The nanobody (VHH) covered a surface of an IrrE N-terminal-like domain-containing protein from Aeromonas, made up of a helical face and the loops beside it. The surface mixed nonpolar side chains with polar and charged ones. All structures and outcomes here came from computational prediction, and none was measured in an experiment.

Target sequence: MYAIYGDVNYLELPIDIKDIARKIEKVNLLSDFDLNDLFVSGFLKIKKDESGLVDKIDIWVNPTEVLTRQRFTLAHEVGHLFNDIIPNIDNLEEDMIVDVAFNRGALKSHKETKADRFAAQLLMPPQLISRELSNLVTILKEKKEKVSVDYLIKILSKKFLVSEKSMKIRLESLGYIKANDNDRD

Starting binder sequence: QVQLVESGGGVVQAGGSLRLSCAASGSLSGIVLMAWYRQAPGNVRRLVAAIVALTSVTNYEDSVRGRFTISRDNAENTVSLQMNSLKPEDTAIYYCNVDRMNSERNELYDSWGQGTQVTVSS

Predicted structure:
């Protein structure tokens, strides 16, 4: 996260995930659709030059998915890039599709969970969540309007251009909403 | 249902300091924002300082910035307002406020303390 954002307090919403990804050295964003990719949400492909140095990093996101899913998938693949690929860059094979390699031999739930957390932090930074939620609560209190949690989730999801489900999960992970544990006392 | 109890108000001379404290009890999950408001005689209640429960990011009314400090002690479930370099115009009733999300009831609601008087004499 440090290298991606300079001053989070001045970021505009929604987060321009394509701009962020394009600024990563050697990254190419692909959206060409091939029927062989119908059931794939996204992947990374690494190509090295003759010297063994990384030449291209292709990130593909399935263009047939809704925009909020495409944005999350791109952020998720960027998460794999920083969490899994860059630390192991010298050990990767030429033309390797890294997403397939990690899925084949790895404990999927752990690495996928880390990539999902990375995506959530990138698209929904805590400081921006705090800013927007504070502003909404303040405005609604001034108007003395009754406010539902679902309404706040809906408004925030639109501001951040993420799904309502993703925003709800983010608010839970940040401690603004308790999961079903509230039913246990 | 959050119960709020304020303390620490009183009379002080200009240039002095006071520390207000607000103890929160009850259903403390889902707290979004904790704040201090004040109401001077003949005026509306106005925000003084707020702290975001999760991140501790703070916001201050311009007239108190640099003089007042809001802080939260999660272990004690208290929010405090350290007021330094007090001026007569800071004289008001100070109220603790908490905003809480309850996703089971699908409600955002706030709770208010009863208020504590701060009087700054010249």
């Amino acid at each position: 996260m440090y290298a991606i954002y300079g001053d989070v307090n001045y970021l505009e919403l929604p987060i321009d995930i394509k701009d962020i990804a394009r600024k990563i050295e050697k990254v190419n964003l692909l959206s060409d659709f091939d029927l062989n990719d119908l059931f794939v949400s996204g992947f990374l492909k690494i190509k090295k030059d003759e010297s063994g140095l990384v030449d291209k990093i292709d990130i593909w996101v399935n263009p047939t998915e809704v925009l909020t899913r495409q944005r999350f998938t791109l952020a998720h693949e960027v998460g794999h890039l920083f969490n899994d690929i860059i630390p192991n860059i010298d050990n990767l094979e030429e033309d390797m599709i890294v997403d397939v390699a990690f899925n084949r031999g790895a404990l999927k739930s752990h690495k996928e969970t880390k990539a999902d957390r990375f995506a959530a932090q990138l698209l929904m930074p805590p400081q921006l969540i705090s800013r927007e939620l504070s502003n909404l609560v303040t405005i609604l209190k001034e108007k003395k309007e009754k406010v539902s949690v679902d309404y706040l989730i809906k408004i925030l999801s639109k501001k951040f251009l993420v799904s309502e489900k993703s925003m709800k999960i983010r608010l839970e992970s940040l401690g603004y909403i308790k999961a079903n544990d509230n039913d246990r006392d | 249902q959050v119960q709020l109890v304020e303390s620490g108000g009183g009379v002080v001379q200009a240039g002095g300091s006071l520390r207000l404290s607000c103890a929160a009890s009850g259903s403390l999950s889902g707290i979004v924002l904790m704040a201090w408001y004040r109401q001077a005689p003949g005026n509306v209640r106005r925000l003084v300082a707020a702290i975001v429960a999760l991140t501790s990011v703070t916001n201050y009314e311009d007239s108190v910035r640099g003089r007042f400090t809001i802080s939260r002690d999660n272990a004690e479930n208290t929010v405090s307002l350290q007021m330094n370099s007090l001026k007569p115009e800071d004289t008001a009733i100070y109220y603790c406020n908490v905003d809480r999300m309850n996703s089971e009831r699908n409600e955002l609601y706030d709770s208010w303390g009863q208020g504590t008087q701060v009087t700054v004499s010249s």

Residues were numbered sequentially along each chain, without an antibody numbering scheme. In the starting model, the binder's CDR1 and CDR2 lay around target Y176, while CDR3 ran across target V137, the V147 to L152 segment and I177. Target K141 formed hydrogen bonds with binder Y37 and N97 and a salt bridge with binder D99. Each step placed a mutation in the running best, initially the starting design, and was compared with it.

## Step 1: E104L

E104L replaced a CDR3 glutamate that had no steady contact with the target. With this mutation, the binder was predicted to bind worse, and it was not kept. The variant could not be placed reliably, so contacts offered no explanation. An exposed loop position may have suited a charged side chain better than a hydrophobic one.

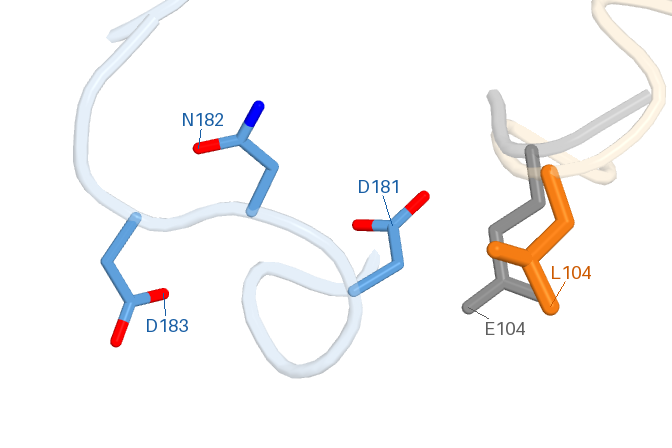
Close-up of E104L with target D181, N182 and D183, showing the old side chain in gray, the new one in orange and target residues in blue. Only one of the repeated predictions is pictured each time, with dashes for its possible hydrogen bonds; the description keeps to bonds found in a majority of the models.

## Step 2: N106R

N106R altered a CDR3 asparagine that lay against target S148 and D150, hydrogen bonding to D150 and to the backbone of V149 and D150. Introducing it lowered predicted binding, and the starting design was retained. The position of the arginine remained uncertain. Although its charge complemented an aspartate, it was probably too long to reproduce the close backbone contacts of asparagine.

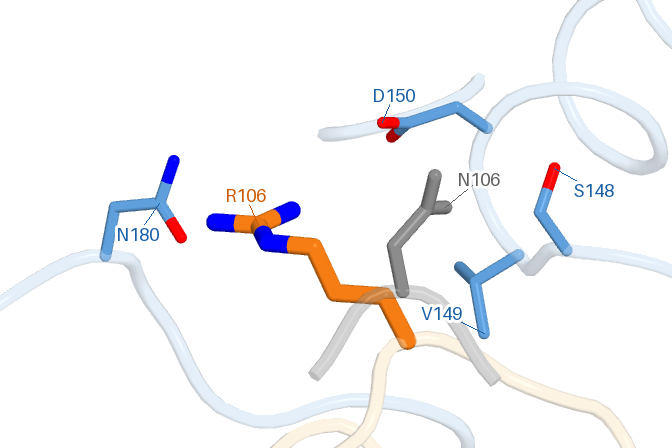
Close-up of N106R with target S148, V149, D150 and N180.

## Step 3: M101I

M101I changed a CDR3 methionine that rested on target V149, L152 and I177. Computed affinity went up, and the variant became the running best.

Isoleucine kept those partners and added target L133 and Y176, suggesting that a compact, branched side chain fitted this hydrophobic patch better than flexible methionine. Elsewhere, binder E104 gained a salt bridge with target K178, binder L54 shifted from target L174 and Y176 to P126 and S130, and binder N106 lost a hydrogen bond to target D150.

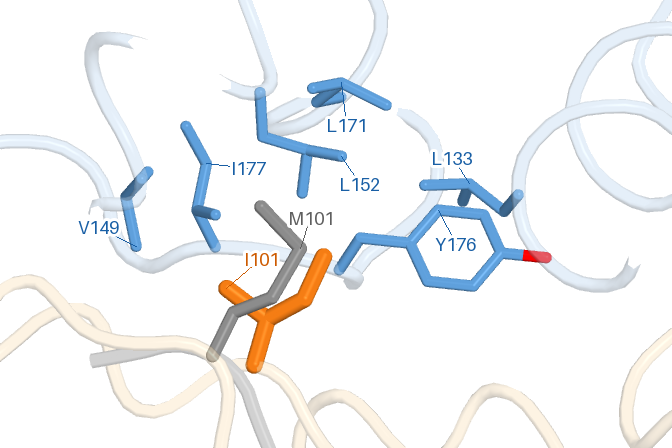
Close-up of M101I with target L133, V149, L152, Y176 and I177.

## Step 4: S29F

S29F enlarged a CDR1 serine that only grazed target K178. On evaluation, it neither helped nor hurt predicted binding, and serine stayed. The phenylalanine lay against target G175, I177 and K178, but this broader contact brought no clear benefit in this background.

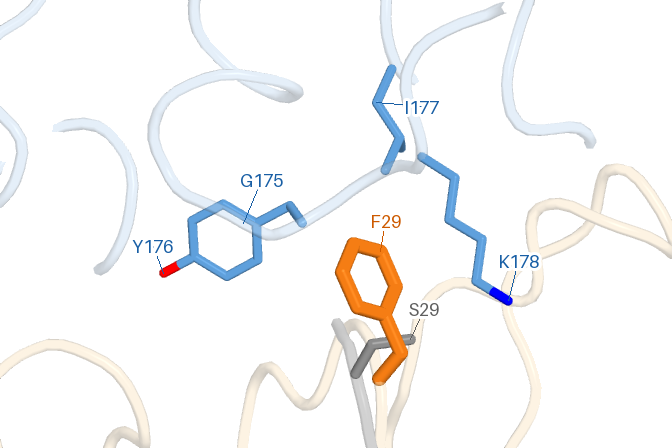
Close-up of S29F with target G175, Y176, I177 and K178.

## Step 5: L108Y

L108Y replaced a CDR3 leucine whose side chain touched target V137 and whose backbone hydrogen bonded to that of target V147. Modelled with the target, the variant appeared to be a far weaker binder and was discarded. No dependable binding arrangement emerged. A rigid aromatic ring was plausibly too bulky for the space beside target V137.

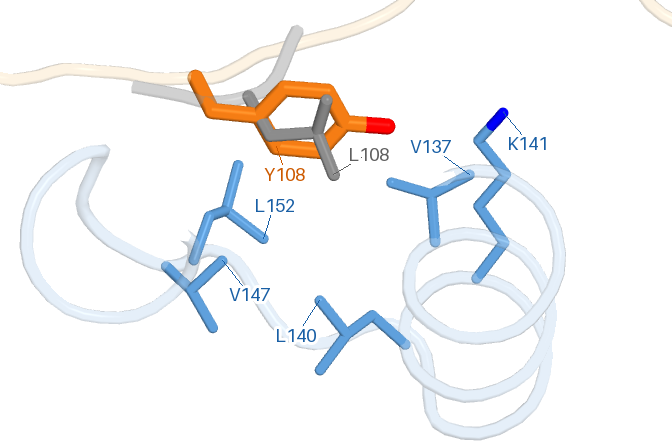
Close-up of L108Y with target V137, L140, K141, V147 and L152.

## Step 6: L108R

L108R changed the same leucine, with its contacts to target V137 and V147. With arginine there, the binder was predicted to bind far worse, and leucine was retained. The complex was again too uncertain to interpret. Arginine would have brought both extra length and a charge into largely nonpolar surroundings, so, as with tyrosine, size and polarity were both possible causes.

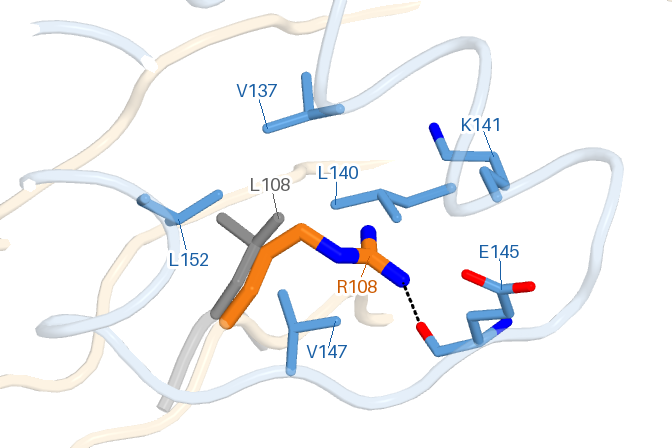
Close-up of L108R with target V137, L140, K141, E145, V147 and L152.

## Step 7: L54I

L54I exchanged a CDR2 leucine, in contact with target P126 and S130, for its isomer. The exchange lowered predicted binding and was not carried forward. Isoleucine touched target Y176 instead of those residues. Because size and hydrophobicity hardly changed, shape was the likely cause: isoleucine branches closer to the backbone and may not have reached across the site as leucine did.

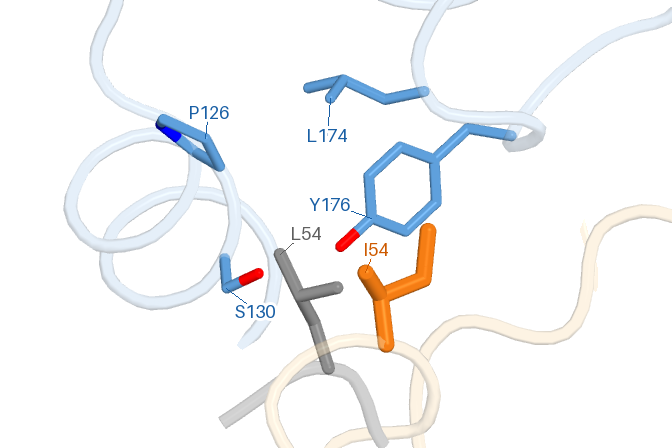
Close-up of L54I with target P126, S130, L174 and Y176.

## Step 8: Y109E

Y109E replaced a CDR3 tyrosine that made no persistent contact with the target. Computed affinity rose, and the mutation joined M101I in the running best. Glutamate made no persistent contact either, so the contacts did not explain the gain. An indirect effect on loop conformation or overall charge was possible.

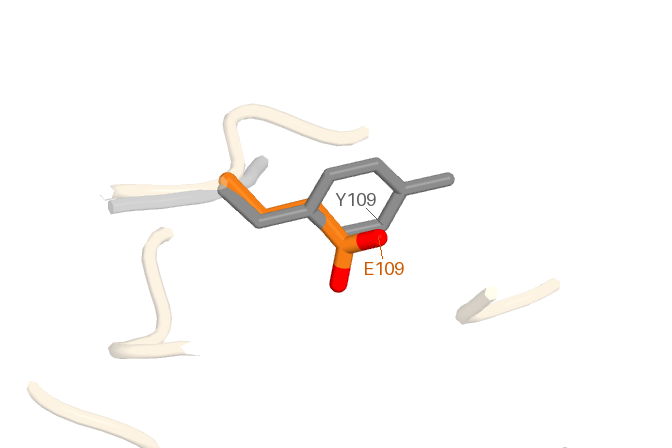
Close-up of Y109E, with no target residue near enough to be drawn.

## Step 9: S29F

S29F was made in the binder now carrying M101I+Y109E, where the serine had no steady target contact. The mutation helped predicted binding and was added to the running best.

Phenylalanine again lay against target G175, I177 and K178. Binder N106 regained its hydrogen bond to target D150, while binder V32 lost contact with target V137 and binder L54 with target P126. The ring had the same partners as in step 4, so its packing alone did not account for the different outcome. Its benefit may have depended on Y109E, the only sequence difference between the backgrounds.

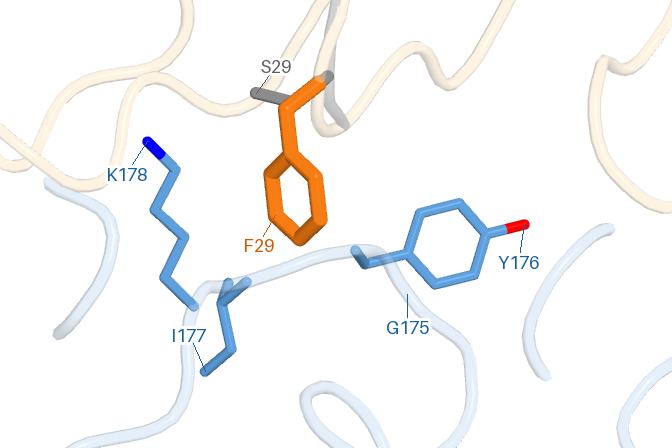
Close-up of S29F with target G175, Y176, I177 and K178.

## Step 10: L54T

L54T put a smaller, polar side chain in place of the CDR2 leucine, which now rested on target S130 and Y176. In the model, the variant appeared to be a weaker binder, and it was set aside. Threonine hydrogen bonded to both residues and still packed against target Y176. These bonds apparently did not make up for the loss of leucine's reach and nonpolar surface.

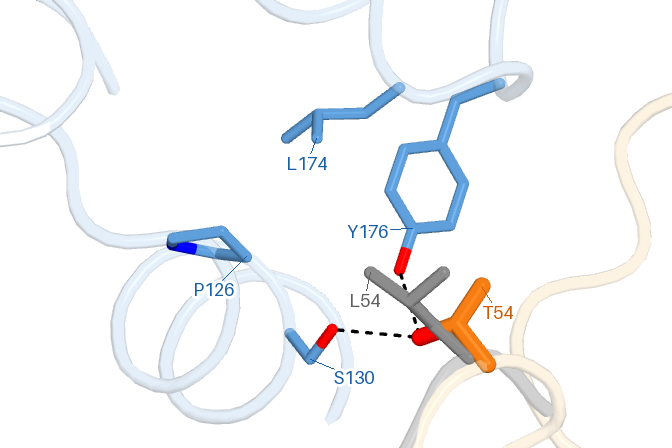
Close-up of L54T with target P126, S130, L174 and Y176.

## Step 11: G30V

G30V added a side chain to a CDR1 glycine that lightly brushed target G175 and Y176. With this mutation, the binder was expected to bind far worse, and glycine was kept. The model gave no reliable placement for the variant. Valine may have crowded the target loop, or CDR1 may have needed a backbone conformation that only glycine adopts easily.

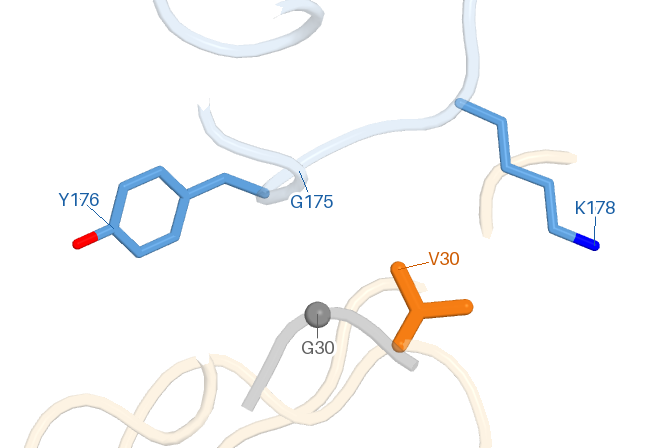
Close-up of G30V with target G175, Y176 and K178.

## Step 12: L54G

L54G removed the side chain that lay against target S130 and Y176. Introducing it reduced predicted binding, leaving the running best unchanged. Glycine had no steady target contact. Binder Y37 also lost its packing against target K141, and binder N106 a hydrogen bond to target D150. Together with the isoleucine and threonine variants, this suggested that the site favored both the bulk and the shape of leucine.

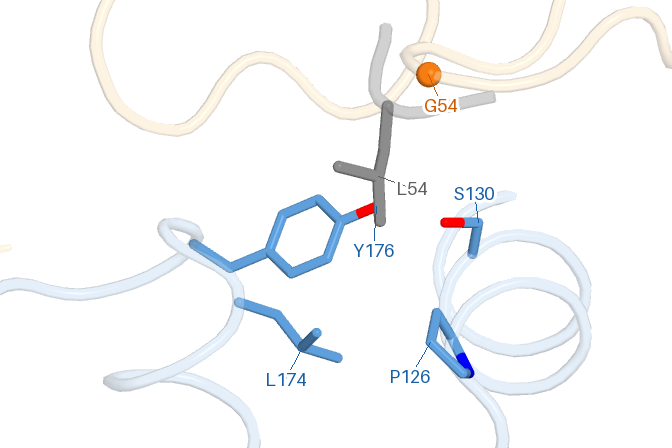
Close-up of L54G with target P126, S130, L174 and Y176.

## Step 13: V52E

V52E changed a CDR2 valine that made only marginal contact with target S130 and S134. Computed affinity increased, and the running best became S29F+V52E+M101I+Y109E.

Glutamate packed against both serines and hydrogen bonded to target S130. Its greater length and polar tip probably suited this hydroxyl-bearing part of the helix. Binder V32 and L33 also gained contact with target V137, and binder L54 with target P126, although binder N106 lost its bond to the backbone of target D150.

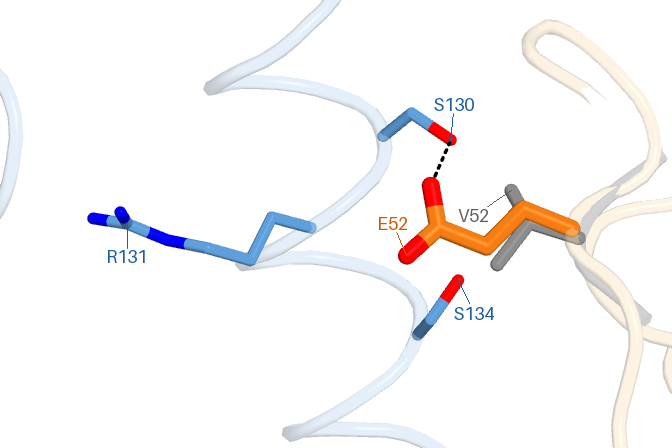
Close-up of V52E with target S130, R131 and S134.

## Step 14: R105L

R105L replaced a CDR3 arginine with no lasting target contact. It neither helped nor hurt predicted binding and was not adopted. Leucine also stayed clear of the target, consistent with a side chain that contributed little to the interface. Binder N106 lost a hydrogen bond to the backbone of target V149 without evident cost.

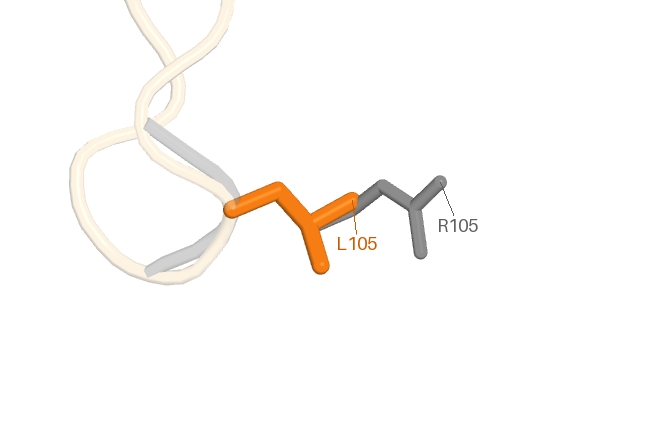
Close-up of R105L, with no target residue near enough to be drawn.

## Step 15: S103R

S103R altered a CDR3 serine that touched target K178 and hydrogen bonded to its backbone. The modelled variant seemed no different as a binder, so serine remained.

Arginine lay against target I177 instead. Binder I101 gained contact with target Y176, binder L108 with target L152, and binder N106 bonded to the backbone of target D150. Hydrogen bonds were lost between binder Y37 and target K141 and between the backbones of binder L108 and target V147. These gains and losses may have offset each other.

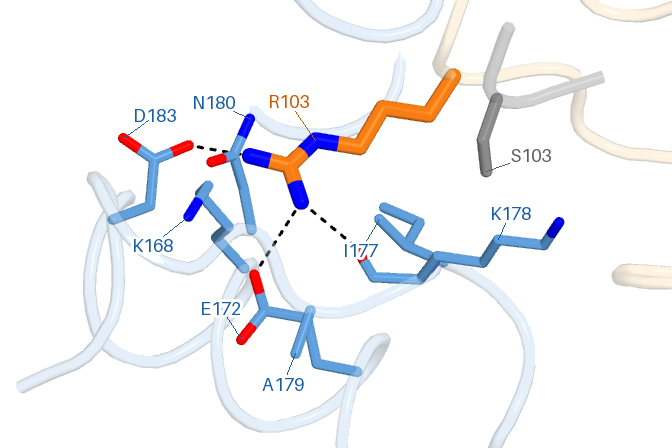
Close-up of S103R with target E172, I177, K178, A179 and N180.

## Step 16: L108I

L108I changed the CDR3 leucine that now packed against target V137 and V147 and shared a backbone hydrogen bond with V147. With isoleucine, the binder was predicted to bind about equally well, and leucine was kept.

Isoleucine traded those contacts for target L152. Binder I101 gained contact with target Y176 and binder N106 bonded to the backbone of target D150, while binder S103 stopped packing against target K178. Set beside tyrosine and arginine, this suggested that the site accepted aliphatic side chains of about leucine's size.

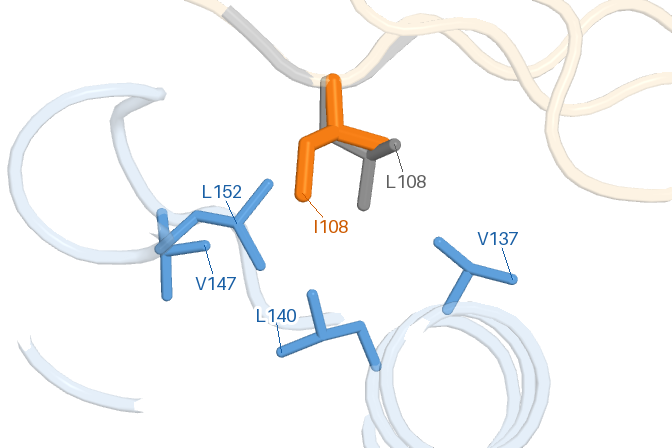
Close-up of L108I with target V137, L140, V147 and L152.

## Final design and target preferences

The best design overall was S29F+V52E+M101I+Y109E. It was predicted to bind far better than the starting design, and its interface was modelled with confidence.

Final binder sequence: QVQLVESGGGVVQAGGSLRLSCAASGSLFGIVLMAWYRQAPGNVRRLVAAIEALTSVTNYEDSVRGRFTISRDNAENTVSLQMNSLKPEDTAIYYCNVDRINSERNELEDSWGQGTQVTVSS

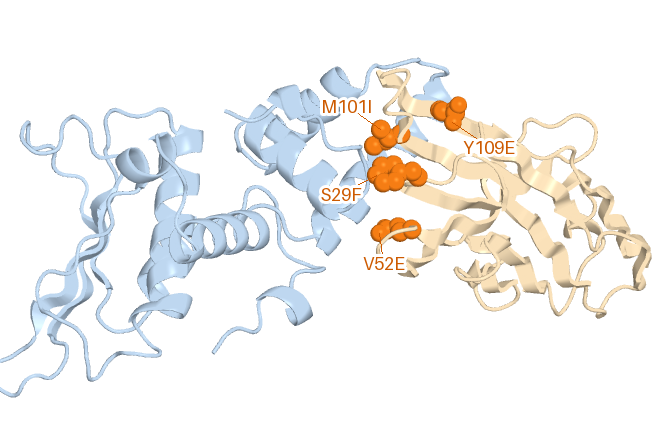
The whole final complex, with the target in pale blue, the binder in pale orange and the side chains that differ from the start as orange spheres.

The predictions favored medium-sized aliphatic side chains on the target's hydrophobic surface: isoleucine at binder position 101 against target V149, L152 and I177, and leucine or isoleucine at binder position 108 near target V137, V147 and L152. Binder position 54 favored leucine, spanning target P126, S130, L174 and Y176. Beside the target's G175 to K178 loop, glycine was preferred at binder position 30, and phenylalanine at position 29 once Y109E was present.

Among polar contacts, the predictions favored binder E52 against target S130 and S134, and binder N106 along the backbone near target V149. Binder E104 paired with target K178, while binder E109 helped without touching the target. Binder Y37, N97, D99 and W112 surrounded target K141, and binder V32 and L33 covered target V137, but their importance was not tested by mutation.

The predictions argued most strongly against tyrosine or arginine at binder position 108 and valine at position 30. They also disfavored shorter or beta-branched residues at position 54, leucine at 104 and arginine at 106. Overall, they favored a close match in shape, and added hydrogen bonds or contacts did not by themselves ensure an improvement.